# Exploring a minibinder for a Vibrionaceae aminopeptidase

The target is an aminopeptidase from Vibrionaceae, or possibly one domain of it.

Target sequence: MSLFSVIEFDKEVGRIIFAIPEFDFDTFNGMGKQLVSAMDAKVIEQQVDADLHSWLIDFEGTHLMLRAEHYSNSVWLESLSSGEALDELSFIVGLF

Starting minibinder: SIQEEIRATEELIRQLKKLGFKLFKIVMAGGPDAAQAAIEHEQAMRDLAEAEERLEYLRRLAQ

Modelled complex:
């Protein structure tokens, strides 16, 4: 169904680590939008600092941070504060 | 048309995801409606999987 799957969901930290196809620094934008669409979420703001993409996204009124680092081929979604948005993250895990 | 079917299926998927999260919250709250909401949540998630398979099929037909 999806190009994406979940490697780890840490409820205490509030973080989902995804398994994703390899991406280049310049091609994350398309893949990131596919991932956000799979959550039925919206991209609010995108920032890039060095090799780290940081996207603020809105899921059902809750802001979450999607991050990607090209060199480690890492993509993860996290709550803005530890312990927040547990229901949202738990539901999102179930979509993959 | 195939394009109309694609659009309708995409909208259904959006609505099923919204319904799924609404029901999930009711389950997690653990109140008197949680057991019924769990049944409905499971059905919504099955319907979602089916709709996503249909969308994939329709998109292949449209190529």
């Amino acid at each position: 169904m999806s190009l994406f799957s979940v490697i780890e969901f840490d409820k205490e930290v509030g973080r989902i680590i995804f398994a994703i196809p390899e991406f280049d620094f310049d091609t994350f934008n398309g893949m990131g939008k596919q991932l956000v669409s799979a959550m039925d979420a919206k991209v609010i703001e995108q920032q890039v600092d060095a090799d780290l993409h940081s996207w603020l996204i809105d899921f059902e009124g809750t802001h979450l941070m999607l991050r990607a680092e090209h060199y480690s081929n890492s993509v993860w979604l996290e709550s803005l504060s530890s312990g927040e948005a547990l229901d949202e993250l738990s539901f999102i895990v179930g979509l993959f | 048309s195939i394009q109309e079917e694609i659009r309708a299926t995409e909208e259904l998927i959006r609505q099923l995801k919204k319904l799924g999260f609404k029901l999930f919250k009711i389950v997690m709250a653990g109140g008197p409606d949680a057991a019924q909401a769990a049944i409905e949540h499971e059905q919504a998630m099955r319907d979602l999987a089916e709709a996503e398979e249909r969308l994939e099929y329709l998109r292949r037909l449209a190529q």

Every structure and outcome here reflects a computational prediction of the interface, and none is a laboratory measurement.

## 1. What does Arg14Gln do near an acidic target residue?

Arg14, in the binder's first helix, only grazes the target's Asp40. With glutamine in its place, the design is a poorer predicted binder than the starting sequence, which remains the baseline. The variant has no reliable binding position, so its contacts are unknown. Arginine's positive charge may help attract Asp40 even without close contact.

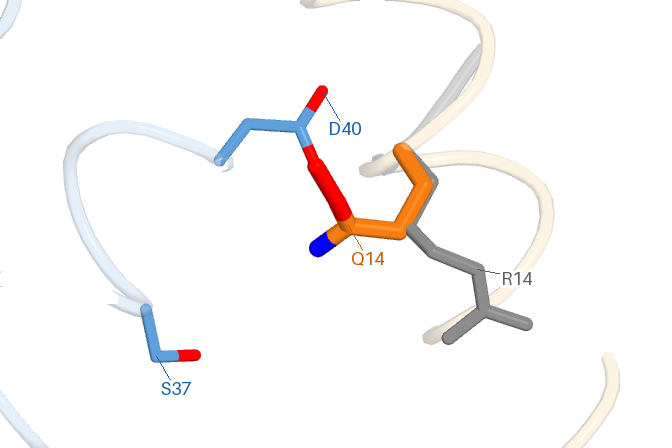
Arg14Gln is shown with the old side chain in gray, the new one in orange, and target residues Ser37 and Asp40 in blue. Throughout, dashed lines are the polar contacts of just the one model drawn; the description keeps to bonds found in a majority of the models.

## 2. How does Phe21Met compare with an aromatic ring?

The binder's Phe21, also in the first helix, rests against the target's Phe59, Glu60, Glu88 and Phe91. Predicted affinity decreases sharply with methionine, and no convincing complex emerges. Methionine is hydrophobic too, but its flexible chain probably cannot match the broad face that a ring offers the two target phenylalanines.

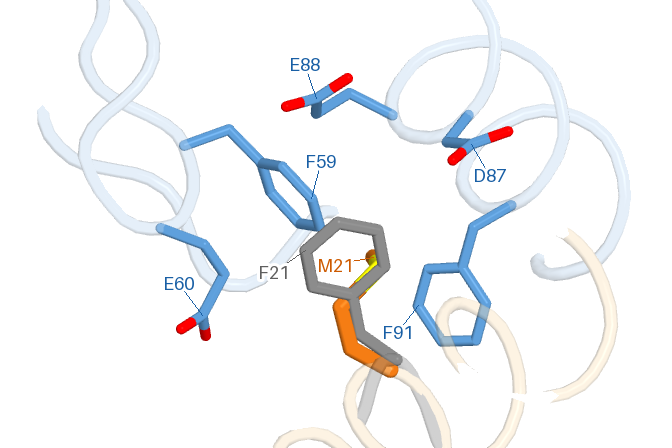
Phe21Met is overlaid on the baseline pose near target Phe59, Glu60, Glu88 and Phe91.

## 3. What happens when Lys17Arg swaps one positive group for another?

Lys17, in the binder's first helix, hydrogen bonds to the backbone of target Ala38 and lies against target Asp40. The arginine variant is predicted to bind more weakly, and its placement is uncertain. Since the charge is unchanged, arginine's larger, flatter tip may be what fits poorly.

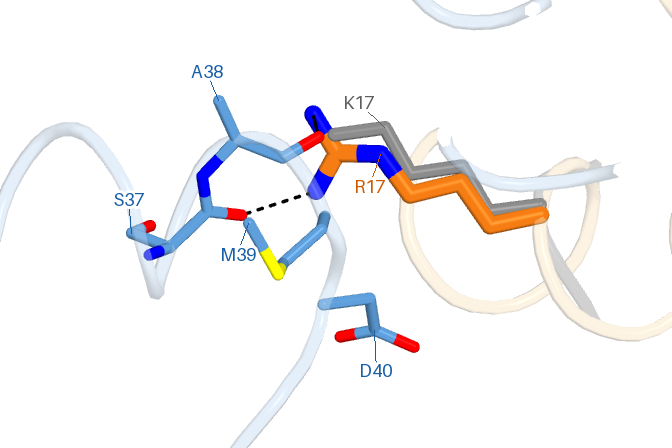
Lys17Arg appears beside target Ala38, Met39 and Asp40.

## 4. What comes of removing a charge with Glu52Gln?

In the binder's second helix, Glu52 makes only glancing contact with the target's Met1. Predicted affinity decreases with glutamine. No dependable pose results, and the faint original contact does not explain the loss.

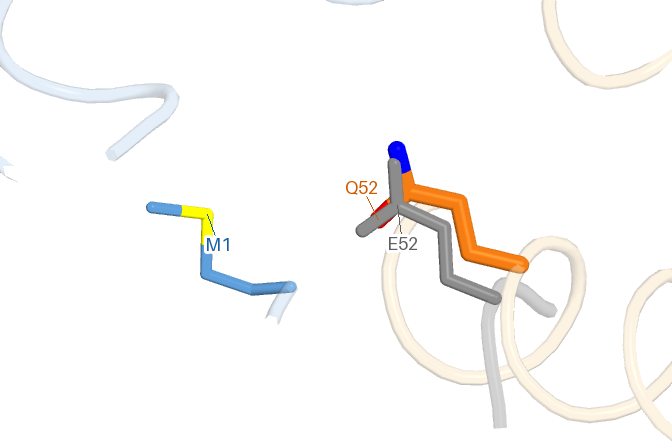
Glu52Gln is drawn next to target Met1.

## 5. How does the target respond to Phe24Arg?

Phe24, a turn along from Phe21 on the binder, sits against the target's Asp87, Ser90 and Phe91. Arginine here makes a far poorer predicted binder, with no trustworthy position on the target. It could in principle pair with Asp87, but the ring's fit against Phe91 and its neighbors seems to matter more.

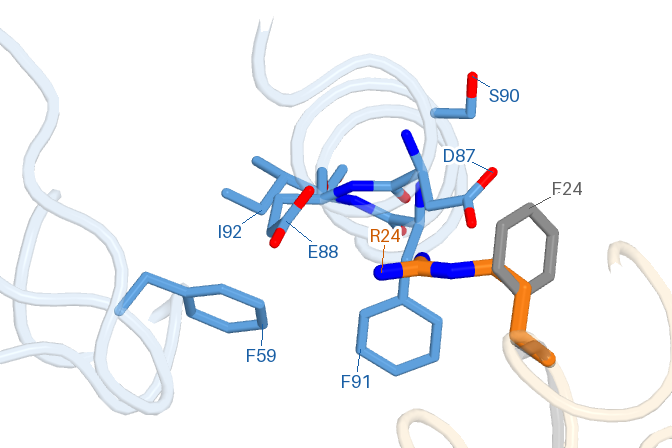
Phe24Arg is superimposed on the baseline pose beside target Asp87, Ser90 and Phe91.

## 6. What does a ring bring in Met45Tyr?

Met45, in the binder's second helix, brushes the target's Phe91, Gly94 and Leu95. The tyrosine variant is predicted to bind much more weakly and cannot be placed reliably. A rigid ring with a polar tip may be hard to accommodate on this nonpolar surface, where methionine can bend to fit.

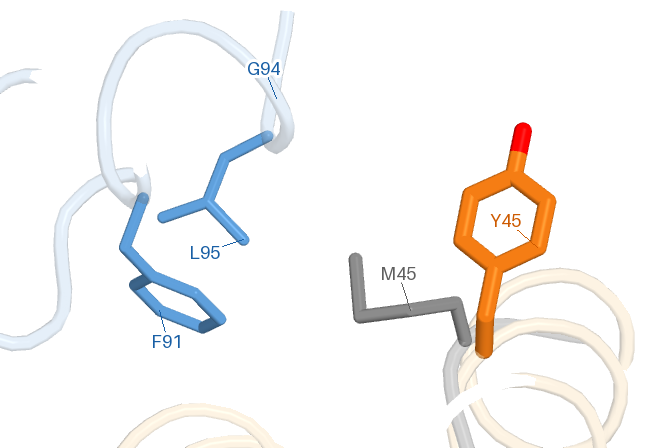
Met45Tyr is laid over the baseline pose by target Phe91, Gly94 and Leu95.

## 7. What follows when Phe21Glu introduces an acid?

The binder's Phe21 contacts both aromatic and acidic target residues: Phe59, Phe91, Glu60 and Glu88. With glutamate, predicted affinity decreases steeply, and no credible pose remains. The replacement probably costs twice, removing hydrophobic packing and bringing a negative charge near two others.

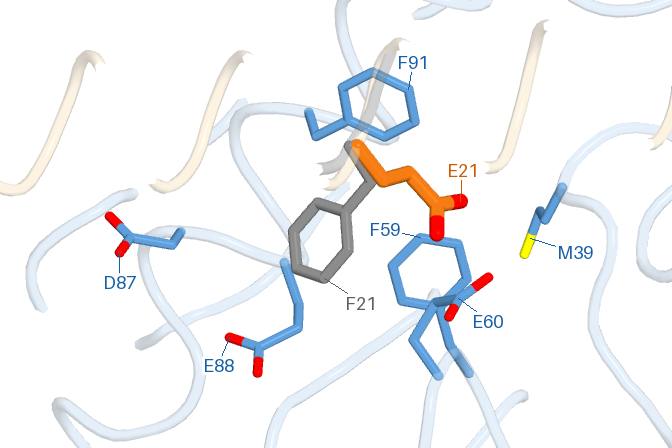
Phe21Glu is overlaid on the baseline pose among target Phe59, Glu60, Glu88 and Phe91.

## 8. What is the effect of a smaller side chain in His41Ala?

His41, in the binder's second helix, just reaches the target's Phe91. The alanine version is a poorer predicted binder, and its contacts cannot be read with confidence. Even light contact from a ring may be useful here, and alanine is probably too short to supply it.

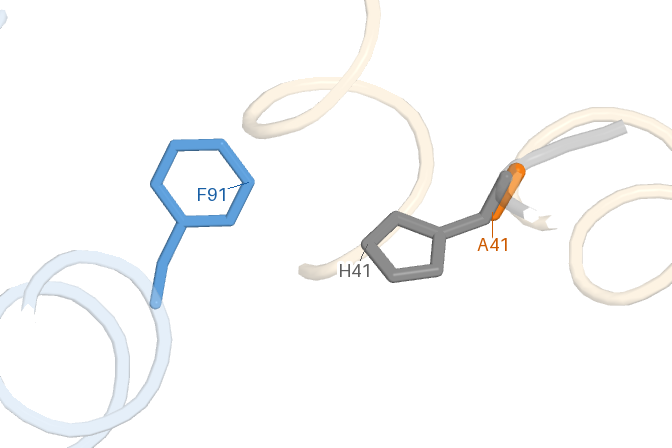
His41Ala is shown with target Phe91.

## 9. What difference does the hydroxyl of Phe21Tyr make?

Tyrosine keeps the binder ring that meets target Phe59, Glu60, Glu88 and Phe91, adding only a hydroxyl. The design is predicted to bind far more weakly, with no well-defined pose. The site may lack room for the hydroxyl, or may bury it without a good hydrogen bond partner.

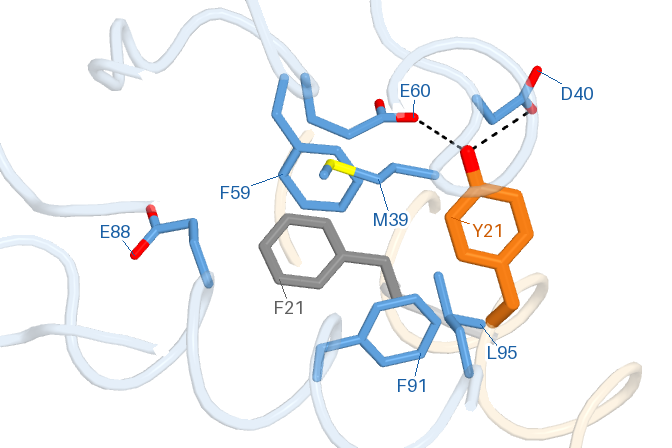
Phe21Tyr appears among target Met39, Phe59, Glu60, Glu88 and Phe91.

## 10. How does Leu48Arg fare beside a target leucine?

Leu48, in the binder's second helix, lightly touches the target's Leu95. Predicted affinity decreases with arginine, and the binding position becomes uncertain. A charged group is plausibly a poor neighbor for this hydrophobic spot. The starting design is still the baseline.

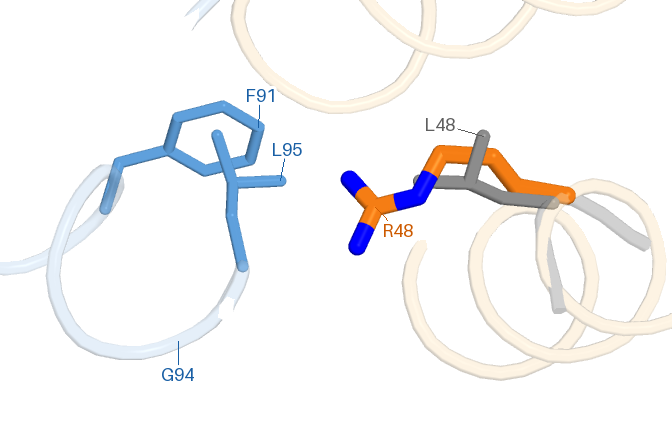
Leu48Arg is superimposed on the baseline pose near target Phe91, Gly94 and Leu95.

## 11. What does an amide do in Met28Gln?

Met28, in the binder's first helix, leans on the target's Asp87. The glutamine variant is predicted to bind more tightly and becomes the baseline. Gln28 lies against the same aspartate. Its amide probably suits a charged neighbor better than methionine's nonpolar tip does, although no specific hydrogen bond is evident.

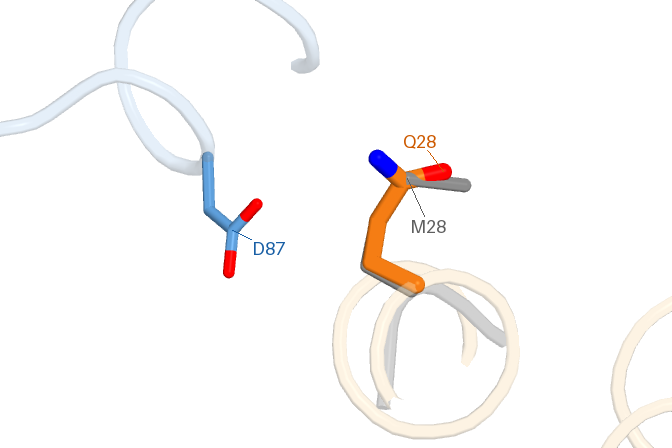
Met28Gln is drawn beside target Asp87.

## 12. How does Lys18Arg affect a salt bridge?

In this baseline, Lys18 in the binder's first helix forms a salt bridge with the target's Glu60. Arginine gives a poorer predicted binder and is not kept. Arg18 only skims target Asp40 and Glu60, and the bridge is gone. The pairing seems to depend on lysine's reach and shape as well as its charge.

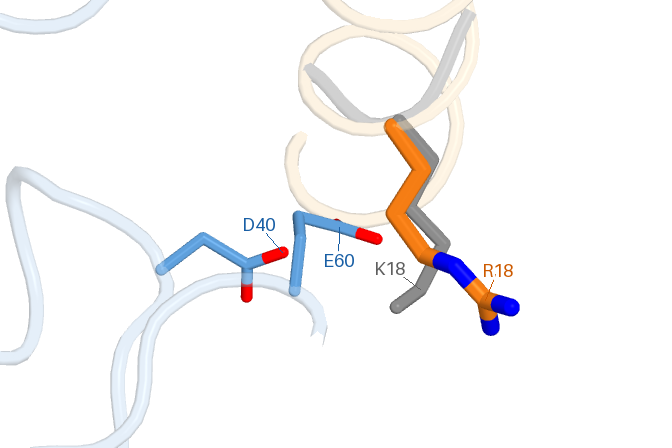
Lys18Arg is shown with target Asp40 and Glu60.

## 13. What happens when Phe21Lys brings a positive charge?

The binder's Phe21 now touches target Asp87 as well as Phe59, Glu60, Glu88 and Phe91. With lysine, predicted affinity decreases greatly, and the complex has no reliable arrangement. Complementing the nearby acids apparently cannot make up for the lost aromatic packing, so Phe21 stays.

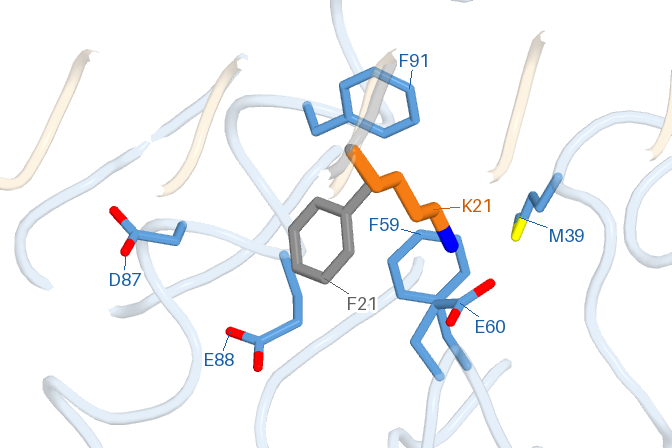
Phe21Lys is laid over the baseline pose among target Phe59, Glu60, Asp87, Glu88 and Phe91.

## 14. What comes of exchanging rings with His41Phe?

The binder's His41 has only marginal contact with the target's Phe91. Predicted affinity increases with phenylalanine, and the replacement joins Gln28 in the baseline. Phe41 settles against Phe91, turning a graze into real packing. Together with the alanine result, this suggests that the position rewards a sizable hydrophobic ring.

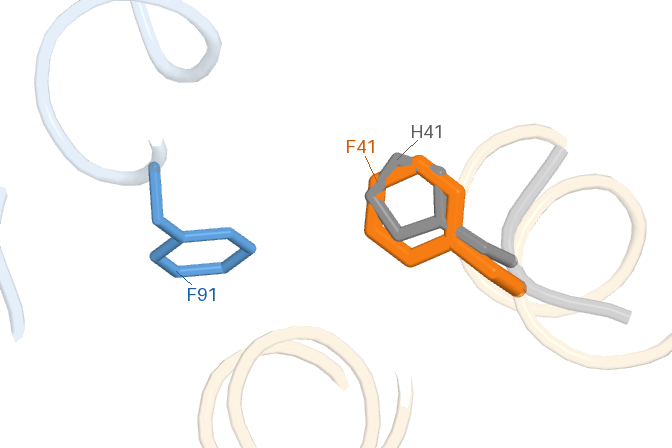
His41Phe appears next to target Phe91.

## 15. How does the uncharged chain of Lys17Met behave?

The binder's Lys17 still hydrogen bonds to the backbone of target Ala38 and rests on target Asp40. The methionine variant is predicted to bind more weakly, leaving the baseline unchanged.

Met17 contacts target Asp40, Phe91 and Leu95 but gives up the hydrogen bond. Elsewhere, binder Lys25 gains contact with target Asp87 while binder Gln28 loses it, and binder Lys18 loses its salt bridges to target Asp40 and Glu60. These losses may outweigh the new hydrophobic packing.

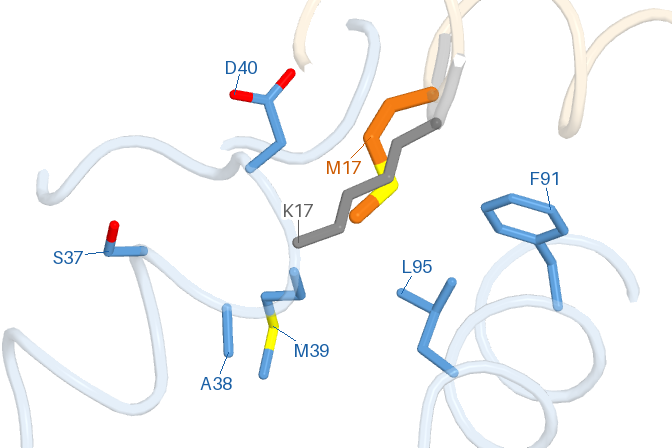
Lys17Met is drawn with target Ala38, Asp40, Phe91 and Leu95.

## 16. What do Phe21His and Phe24Ser do together?

Both binder rings touch target Asp87 and Phe91, with Phe21 also meeting target Phe59, Glu60 and Glu88, and Phe24 meeting target Ser90. The double replacement is a much poorer predicted binder and is set aside. No convincing pose emerges. Lost hydrophobic surface is the likely cause, though this trial cannot divide the effect between the two positions.

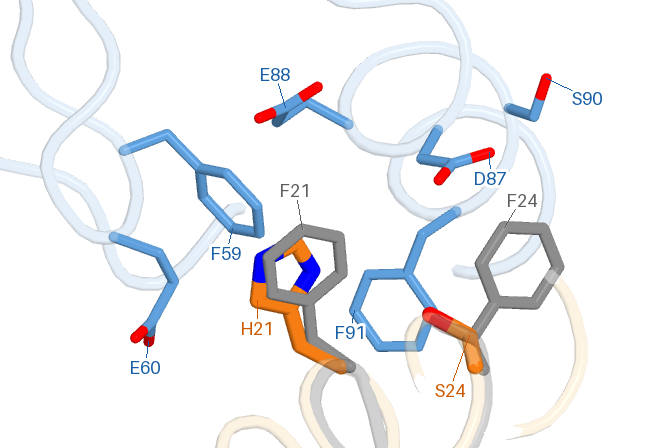
Phe21His and Phe24Ser are overlaid on the baseline pose near target Phe59, Asp87, Ser90 and Phe91.

## 17. What do Lys17Ile and Glu40Asn do together?

The binder's Lys17 engages the target's Ala38 backbone and Asp40, while the binder's own Glu40, in the second helix, has no consistent target contact. This design is a better predicted binder, and both replacements enter the baseline.

Ile17 nestles against target Met39, Asp40 and Phe91, and binder Asn40 likewise finds no steady partner. Compact, branched isoleucine may add hydrophobic packing without the disruption seen with methionine. However, Glu40Asn also removes a negative charge from a binder facing an acidic site, so neither replacement can take the credit alone.

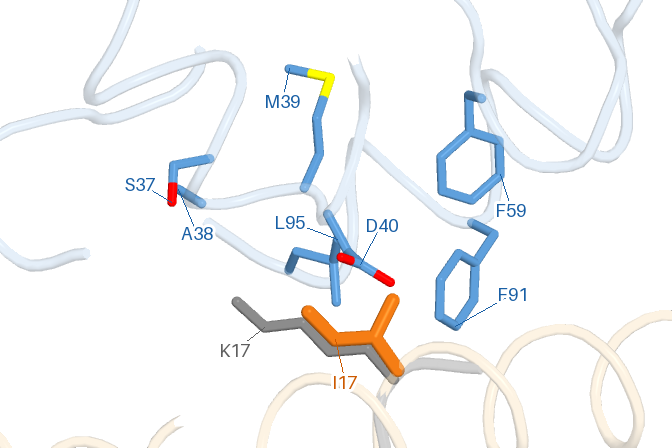
Lys17Ile is shown among target Ala38, Met39, Asp40 and Phe91.

## 18. How does Phe21Tyr fare in the updated baseline?

The binder's Phe21 lies against target Phe59, Glu60, Asp87, Glu88 and Phe91. Predicted affinity decreases with tyrosine, though less severely than in trial 9, and phenylalanine is retained.

This time the variant has a clear pose, and Tyr21 keeps all those partners except Asp87. Elsewhere, binder Lys18 loses its salt bridge to target Glu60, binder Gln28 its packing against target Asp87, and binder Met45 its packing against target Phe91. Making room for the hydroxyl may shift the binder enough to loosen contacts on both helices.

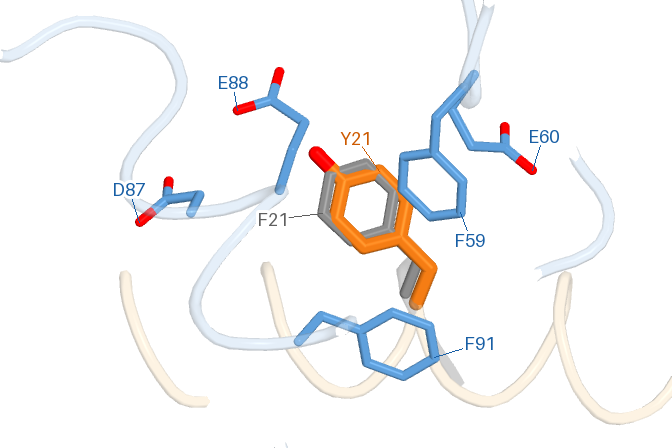
Phe21Tyr appears with target Phe59, Glu60, Asp87, Glu88 and Phe91.

## The resulting design

The best design comes from trial 17 and carries Lys17Ile, Met28Gln, Glu40Asn and His41Phe. It is predicted to bind far more tightly than the starting design, with a confidently modelled interface.

Final sequence: SIQEEIRATEELIRQLIKLGFKLFKIVQAGGPDAAQAAINFEQAMRDLAEAEERLEYLRRLAQ

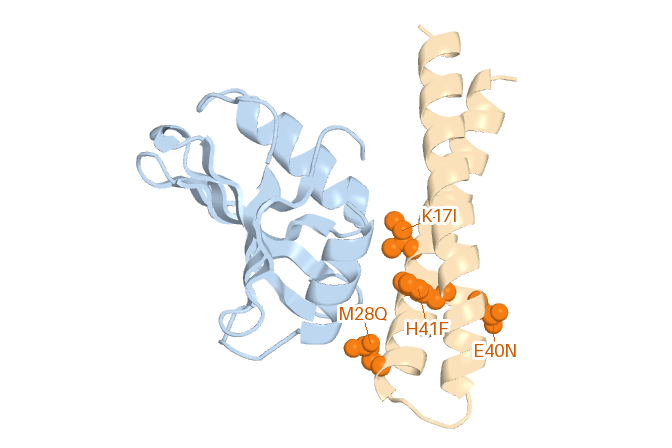
The whole final complex shows the target in pale blue, the binder in pale orange, and side chains that differ from the start as orange spheres.

## What this target wants from a binder

The predictions favor a binder that covers the target's Phe59 and Phe91 with hydrophobic side chains. Binder Phe21 is central, outperforming every alternative tried, even tyrosine. Phe24 also appears important, though it is less thoroughly tested. From the binder's second helix, a nonpolar ring at position 41 and a flexible methionine at 45 close in on target Phe91. Binder Ile17 joins them, with a predicted benefit seen only alongside Asn40.

Around this patch the target is acidic, and the predictions favor polar or positive partners. Binder Lys18 bridges to target Asp40 and Glu60, binder Arg14 rests on Asp40, and binder Gln28 meets target Asp87. At the margins, the binder's Leu48 and Glu52 are each preferred to the one alternative tried.

The predictions argue against putting charged or polar groups in place of the binder's central phenylalanines, against tyrosine at position 45, and against treating arginine as interchangeable with lysine at 17 or 18. They favor added hydrophobic contact that leaves the surrounding salt bridges intact.